Target, a bacterial Pleckstrin homology domain-containing protein from Mycobacteriaceae: MAELRRDGDQLEVRLTVTEKIAGLRGNIRVPASAVAAVAVADQPLSAVAGVRAPGLHLPGRTKIGTWRHAGRKTFAVARRGVPAIRVDLVGQRYDRLVISQPDAATVAEALG

Starting nanobody, numbered sequentially rather than by an antibody scheme: EVQLVESGGGLVQAGGSLRLSCVASGIKYIPINMAWYRQPPGNERDWVATINLGGTDYADSVKGRFTVSRDNAKNTLYLQMNSLEPEDTATYYCWDYASGIWGQGTLVTVSS

This is the structural model for those sequences.
Amino acid sequence: MAELRRDGDQLEVRLTVTEKIAGLRGNIRVPASAVAAVAVADQPLSAVAGVRAPGLHLPGRTKIGTWRHAGRKTFAVARRGVPAIRVDLVGQRYDRLVISQPDAATVAEALG
Amino acid sequence: EVQLVESGGGLVQAGGSLRLSCVASGIKYIPINMAWYRQPPGNERDWVATINLGGTDYADSVKGRFTVSRDNAKNTLYLQMNSLEPEDTATYYCWDYASGIWGQGTLVTVSS
Repeated sequence: MAELRRDGDQLEVRLTVTEKIAGLRGNIRVPASAVAAVAVADQPLSAVAGVRAPGLHLPGRTKIGTWRHAGRKTFAVARRGVPAIRVDLVGQRYDRLVISQPDAATVAEALG
Repeated sequence: EVQLVESGGGLVQAGGSLRLSCVASGIKYIPINMAWYRQPPGNERDWVATINLGGTDYADSVKGRFTVSRDNAKNTLYLQMNSLEPEDTATYYCWDYASGIWGQGTLVTVSS
């Protein structure tokens, strides 16, 4: 499973090999200082708005990759039934990260 | 809807101290990147201090005198202002980068 974690002054999304292939993207690193907000999305697929550009979309089940909506970009590893950490960013390539992981609530609290 | 309410302003003698508070309400996320700005009478709104996951940062004019902090349990941002000078006279505003919302402001007047 993908993992969002803090690594010093960086926030990292570590992807599995399968997720890198599905999303056409390697691991993502952003400055910790770029994080504007954190939330837990109990409905992770709904937290990923817009059209795929590019990535894997299994409707009702999985979104992996880049989504664009209203001029905003989201990077997602969103899986039905797995709560996601939602991270809003300023001044980065992506405006939002949505990463399903079983410990989403614990990670969100640790970042807050 | 997100609302930010500043408080703690007032009249203080030069050399004195005040502590400003900004309470966030109506949020469904943890605000991480927040800032204080101030608008001196008849002037533009100037950046004062920022707090985010990377730490704190301050305008040169307030370094060593002002301290920004937060209490996430209370959804409250603070600005401790020490060694106040007449040029610190301004309306102080809280800013939440995630929502793009300003507070209504709290007036600080520093008399000589």

The site centers on the target's V35 and the strand that follows, A36 to A39. Around them lie helical residues A32, S33, A108 and L111, strand residues R6, R86 and V90, and the terminal G112. The nanobody's CDR1 makes backbone hydrogen bonds to target A36 and V38, with CDR2 beside target A32 and S33.

All structures and binding effects here come from computer models, not measurements. Each mutant is built on and compared with the incumbent, the best design so far.

## Mutant 1: I32T and L53F

Binder I32 packs against target V35 through V38, while binder L53 rests on target A32, V35 and L111. This mutant is predicted to bind worse. T32 trades packing for hydrogen bonds to the target backbone, F53 reaches additionally to V38 and G112, and binder N33 loses its backbone bond to A36. Polar bonds may be poor compensation for hydrophobic packing here, though either substitution could be responsible.

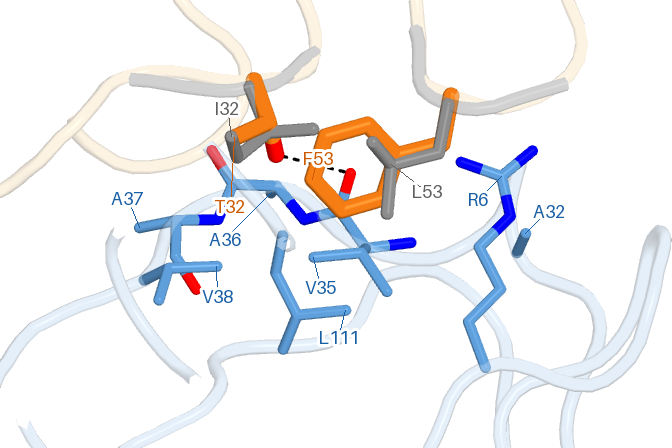
L53F and I32T near target R6, A32, V35–V38 and L111, with old side chains gray, new ones orange and target residues blue. Each close-up shows one of several predicted models, with close polar atoms joined by dashes; some don't hold up in repeat predictions, and the text doesn't count them.

## Mutant 2: N33E and L53I

Binder N33 touches target A36 and bonds to its backbone; L53 sits against target A32, V35 and L111. The predicted effect is strongly negative, with no reliable pose to inspect. An acid beside a nonpolar surface could be costly, as could isoleucine's branch near the backbone.

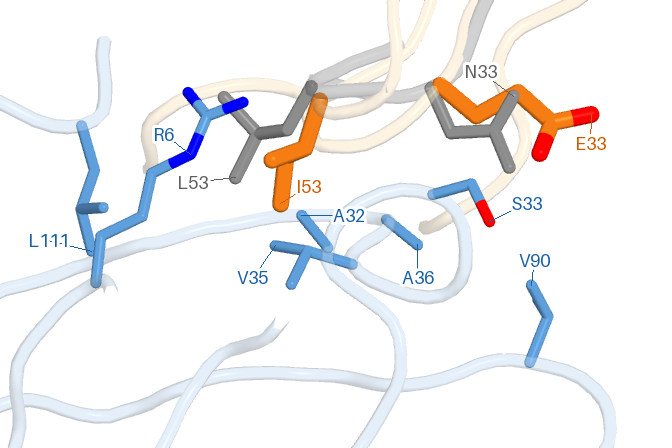
N33E and L53I laid onto the incumbent's pose, near target A32, S33, V35, A36 and L111.

## Mutant 3: N52S and L53H

In CDR2, N52 packs against target S33 and hydrogen-bonds to its backbone, next to L53's hydrophobic contacts. The mutant is predicted to bind far worse, and its placement is uncertain. Polar histidine may suit target V35 and L111 poorly, but its effect cannot be separated from serine's.

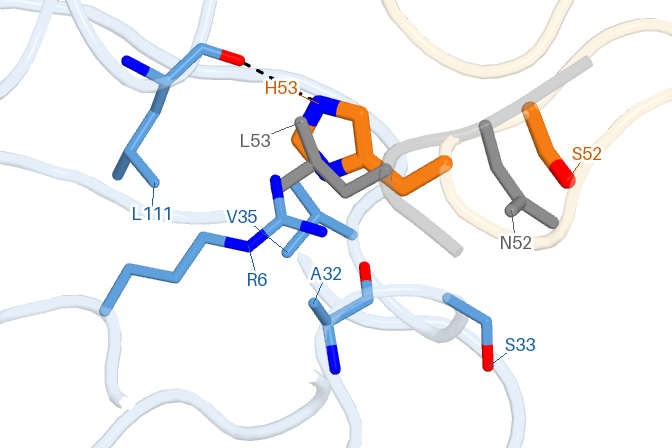
L53H and N52S beside target R6, A32, S33, V35 and L111.

## Mutant 4: I32T and L53T

Threonine replaces both I32 and L53, two binder side chains that meet at target V35. The predicted effect is large and negative. No dependable pose emerges, plausibly because two smaller, more polar residues leave too little hydrophobic surface to seat the nanobody.

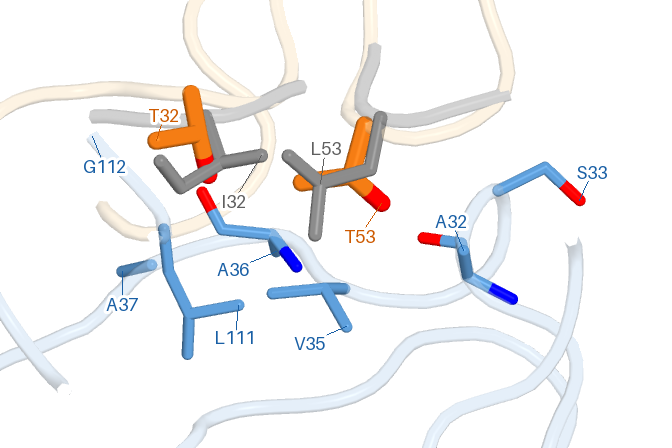
I32T and L53T laid onto the incumbent's pose, near target A32, V35–A37 and L111.

## Mutant 5: Y29F and L53M

Binder Y29, which lies against target A37, loses its hydroxyl, and L53, on target A32, V35 and L111, becomes unbranched. The pair is predicted to bind worse. Both new residues keep the old partners, so the contacts offer no explanation.

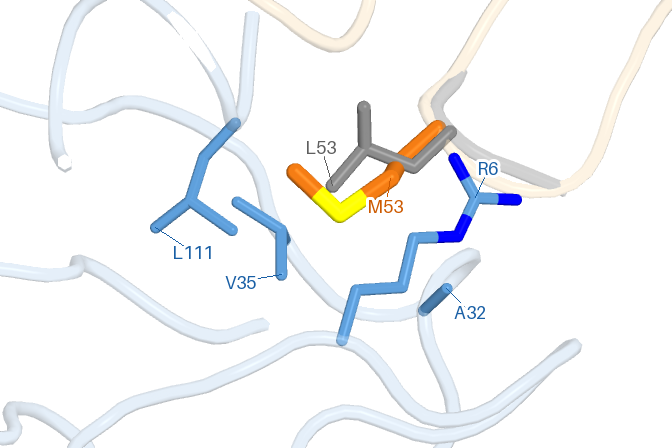
L53M beside target R6, A32, V35 and L111.

## Mutant 6: I32R

A long, charged side chain replaces binder I32 over target V35 through V38. The predicted effect is negative. R32 hydrogen-bonds to the backbone of target A108 and G112 but stops packing on A36, and binder L53 exchanges L111 for G112. The new bonds probably fail to repay the cost of putting a charge among hydrophobic residues.

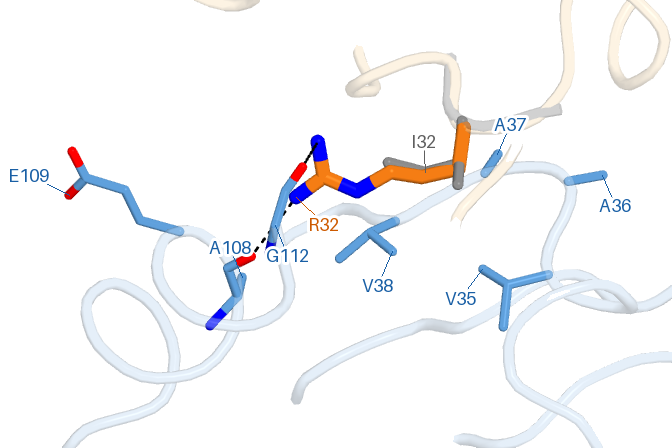
I32R near target V35–V38, A108 and G112.

## Mutant 7: I32L and G54A

Binder I32 covers target V35 through V38, whereas G54 only grazes target A32 and S33. This mutant is predicted to bind better and becomes the incumbent. L32 gives up packing on A36, keeps the backbone bond there, and reaches L111. A54 packs against target S33. Elsewhere, binder I30 gains contact with V38, and N33 bonds to the backbone of target S33. A closer nonpolar fit is the likely reason, though neither substitution can take the credit alone.

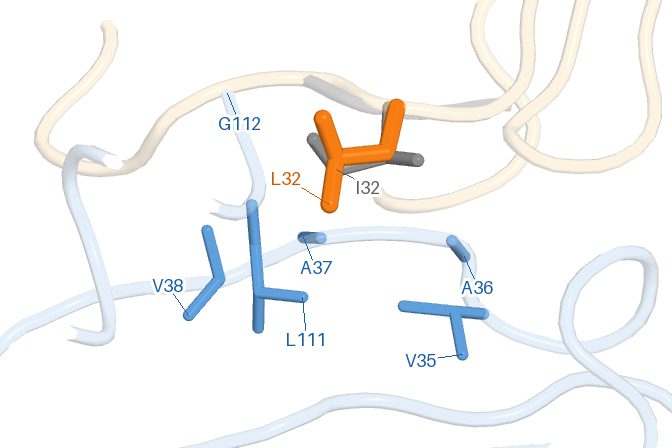
I32L among target V35–V38, L111 and G112.

## Mutant 8: Y29M, L32W and N52S

Binder Y29 touches target A37, L32 packs against V35, A37, V38 and L111, and N52 contacts target S33. With all three replaced, the nanobody is predicted to bind much worse and cannot be placed with confidence. Tryptophan may be too bulky for leucine's space, although the other substitutions could contribute.

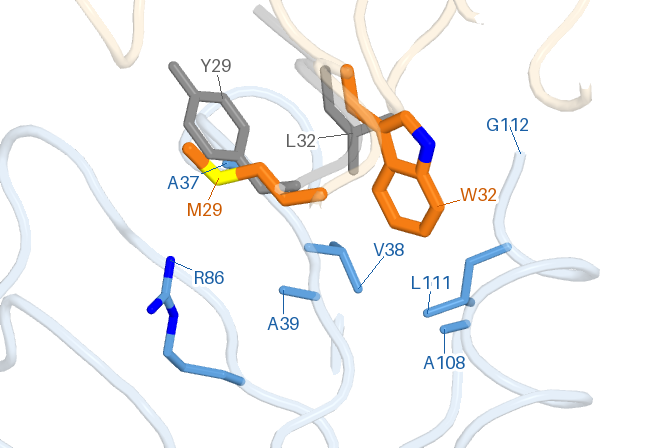
L32W and Y29M near target A37–A39, R86, A108 and L111.

## Mutant 9: Y97L

In CDR3, Y97 makes only glancing contact with target A36 and V90. The predicted effect is positive, and L97 joins L32 and A54 in the incumbent. Leucine packs against both target residues, while binder N33 stops packing on A36. A compact aliphatic side chain seems to settle more readily onto this small nonpolar patch.

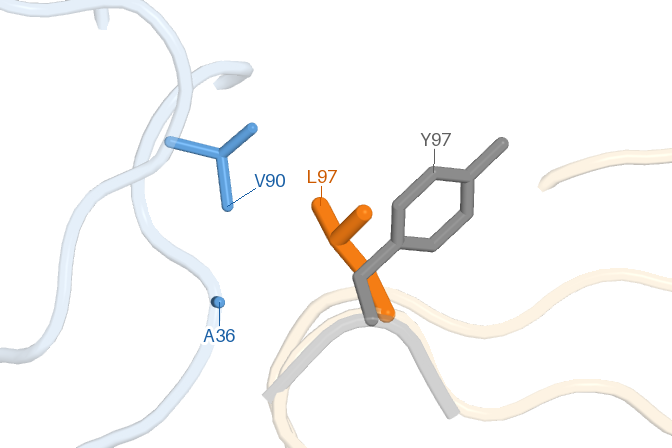
Y97L beside target A36 and V90.

## Mutant 10: N33K

The incumbent's N33 hydrogen-bonds to the backbone of target S33. With lysine there, it is predicted to bind worse. K33 keeps that bond and adds a backbone bond to A36, but neighboring L32 loses target L111. That loss may matter, though the contacts do not settle the cause.

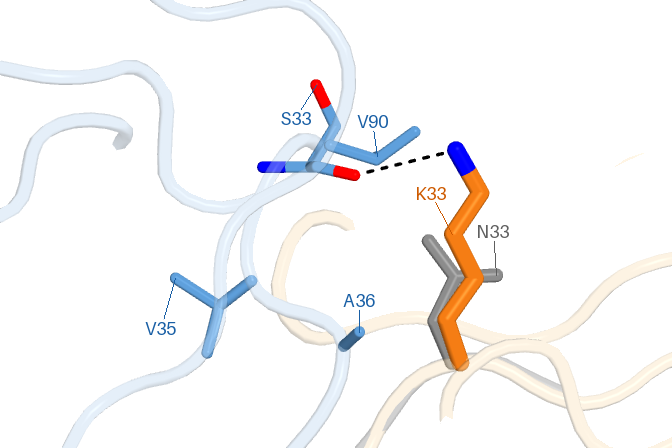
N33K near target S33, V35, A36 and V90.

## Mutant 11: L53D

Binder L53 packs against target A32 and V35, and its backbone bonds to R6. For aspartate, the predicted effect is sharply negative, and no trustworthy pose is found. Despite the nearby arginine, this position appears to need a hydrophobic side chain: burying a carboxylate against alanine and valine strips away its water with little in return.

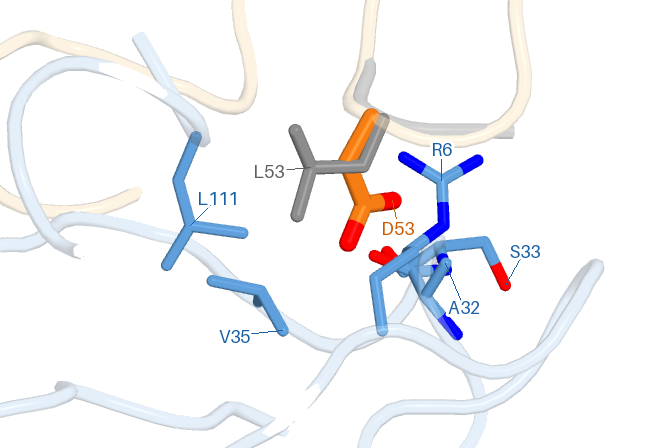
L53D laid onto the incumbent's pose, near target R6, A32, V35 and L111.

## Mutant 12: K28G and N33K

Binder K28 just brushes target A39, and N33 bonds to the backbone of target S33. Together the substitutions are predicted to bind worse. G28 remains peripheral, while K33 again adds the A36 backbone bond and L32 again loses L111. The resemblance to mutant 10 suggests that lysine accounts for at least part of the setback.

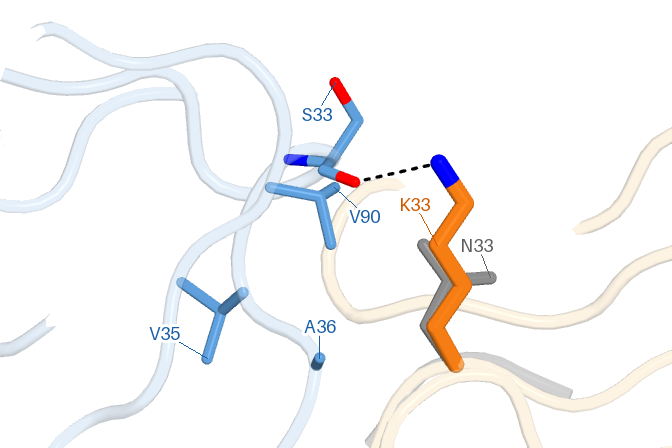
N33K with target S33, V35, A36 and V90.

## Mutant 13: N33K and G100E

N33, with its bond to target S33, changes alongside binder G100, which has no lasting target contact. The predicted effect is negative. E100 finds no steady partner either, and K33 bonds to the S33 and A36 backbones. This time L32 keeps L111, so losing that contact cannot explain every result with lysine.

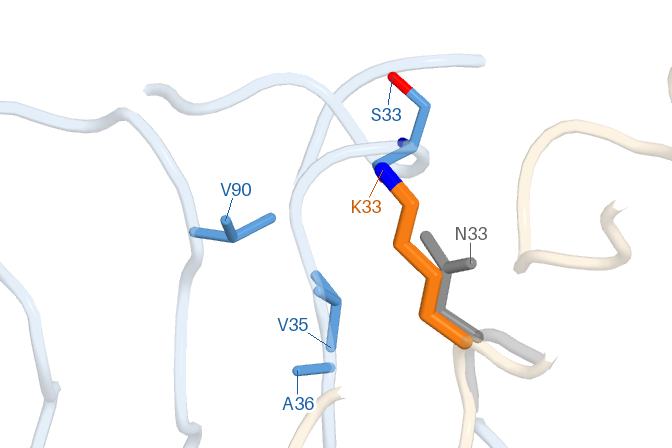
N33K beside target S33, V35, A36 and V90.

## Mutant 14: Y29W and P31Q

Both substitutions fall in CDR1, where Y29 lies on target A37 and P31 skims A36. The mutant is predicted to bind far worse. W29 and Q31 make much the same contacts, which leaves the drop unexplained. Proline may have been holding the loop in shape, or tryptophan may fit awkwardly.

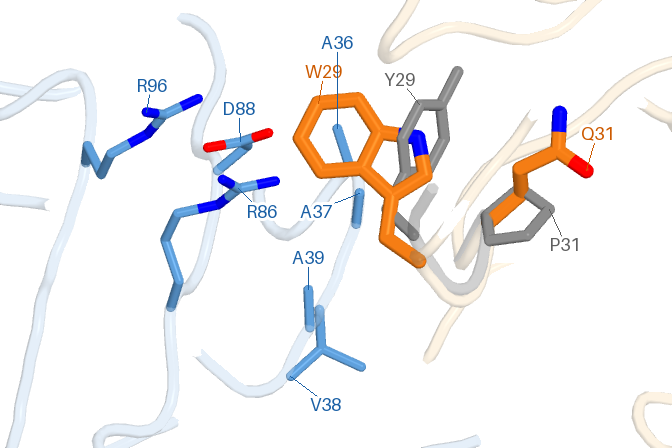
Y29W and P31Q near target A36–A39 and R86.

## Mutant 15: N33K, N52S and L97Y

Binder N33 bonds to target S33, N52 packs against that same serine, and L97 covers target A36 and V90. This combination is predicted to bind better and takes over as incumbent, carrying L32 and A54 with it. K33 bonds to the backbones of S33 and A36, S52 hardly reaches S33, and the restored Y97 packs on V90 alone. Framework residue N72 loses its packing against target G112.

These contacts do not account for the gain. K33 alone was unfavorable, S52 appeared only in poorly ranked mutants, and L97 had beaten tyrosine. The positions probably influence one another, perhaps because a smaller residue at 52 helps accommodate lysine.

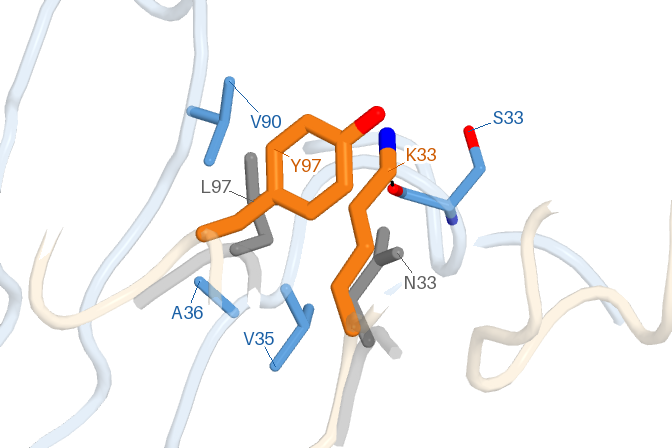
N33K and L97Y near target S33, V35, A36 and V90.

## Mutant 16: I30T and K33Y

Binder I30 packs against target V38 and G112, and K33 bonds to target S33 and A36. Here the predicted effect is heavily negative. T30 loses G112, while Y33 gives up the S33 bond and packs on S33, A36 and V90. Binder Y97 gains A36, but L32 loses both A37 and L111. The added peripheral packing may come at the expense of the central fit.

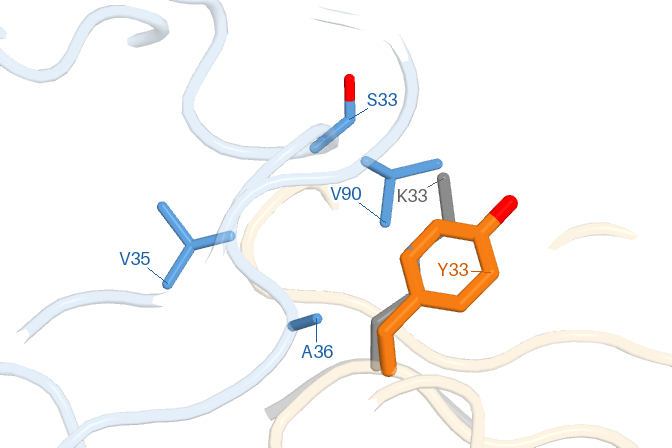
K33Y beside target S33, V35, A36 and V90.

## Mutant 17: I30S, L32W and L53E

Binder I30, L32 and L53 together cover target A32, V35, A37, V38, L111 and G112. Replacing them gives a design predicted to bind far worse, with no convincing pose. Shrinking one side chain, enlarging another and charging the third probably disrupts the hydrophobic core of the interface.

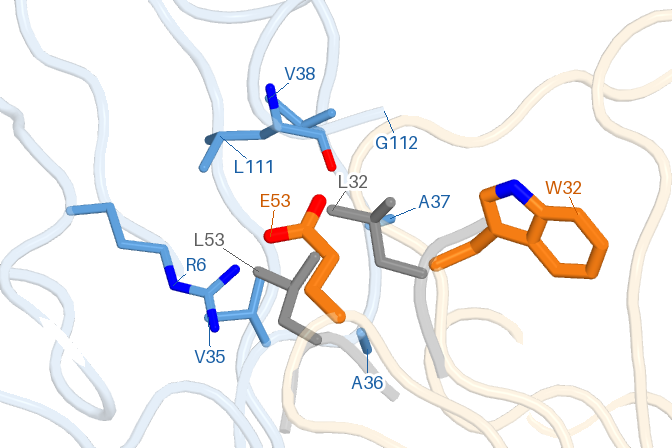
L32W and L53E laid onto the incumbent's pose, near target R6, V35–V38 and L111.

## The resulting design

Mutant 15 is the overall best: EVQLVESGGGLVQAGGSLRLSCVASGIKYIPLKMAWYRQPPGNERDWVATISLAGTDYADSVKGRFTVSRDNAKNTLYLQMNSLEPEDTATYYCWDYASGIWGQGTLVTVSS

It differs from the start by I32L, N33K, N52S and G54A. It is predicted to bind far better than the starting nanobody, and its modelled interface is confident.

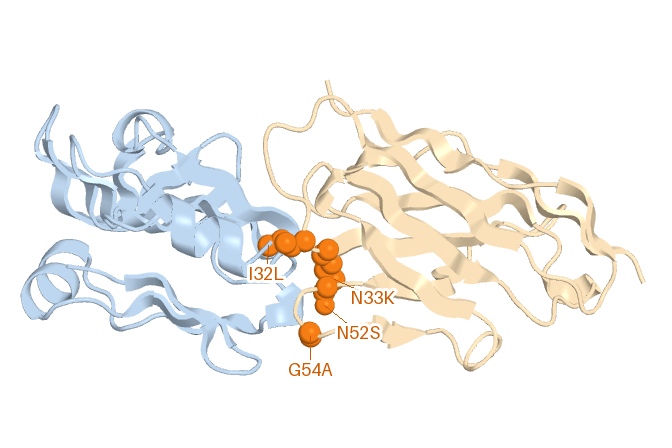
The final complex, with the target pale blue, the binder pale orange and side chains that differ from the start as orange spheres.

## What this target wants

The predictions favor a CDR1 whose positions 30, 32 and 33 make backbone hydrogen bonds to target V38 and A36, supported by medium-sized aliphatic side chains. Binder I30, L32 and L53 form the core over target V35, V38 and L111. Every mutant that replaces L53 fares worse, though only aspartate is tested alone.

Around that core, the favored design has Y29 on target A37, a small alanine at 54 against target S33, and A98 on A36. Binder positions 33, 52 and 97 are best treated as a set: leucine at 97 helps alongside N33 and N52, but K33, S52 and Y97 together do better.

The predictions argue against charge at binder positions 32 and 53. Less firmly, because those substitutions came in groups, they discourage small polar residues at 30, 32 and 53, tryptophan at 29 or 32, and replacing P31. Extra hydrogen bonds appear to be a poor trade for a snug hydrophobic fit.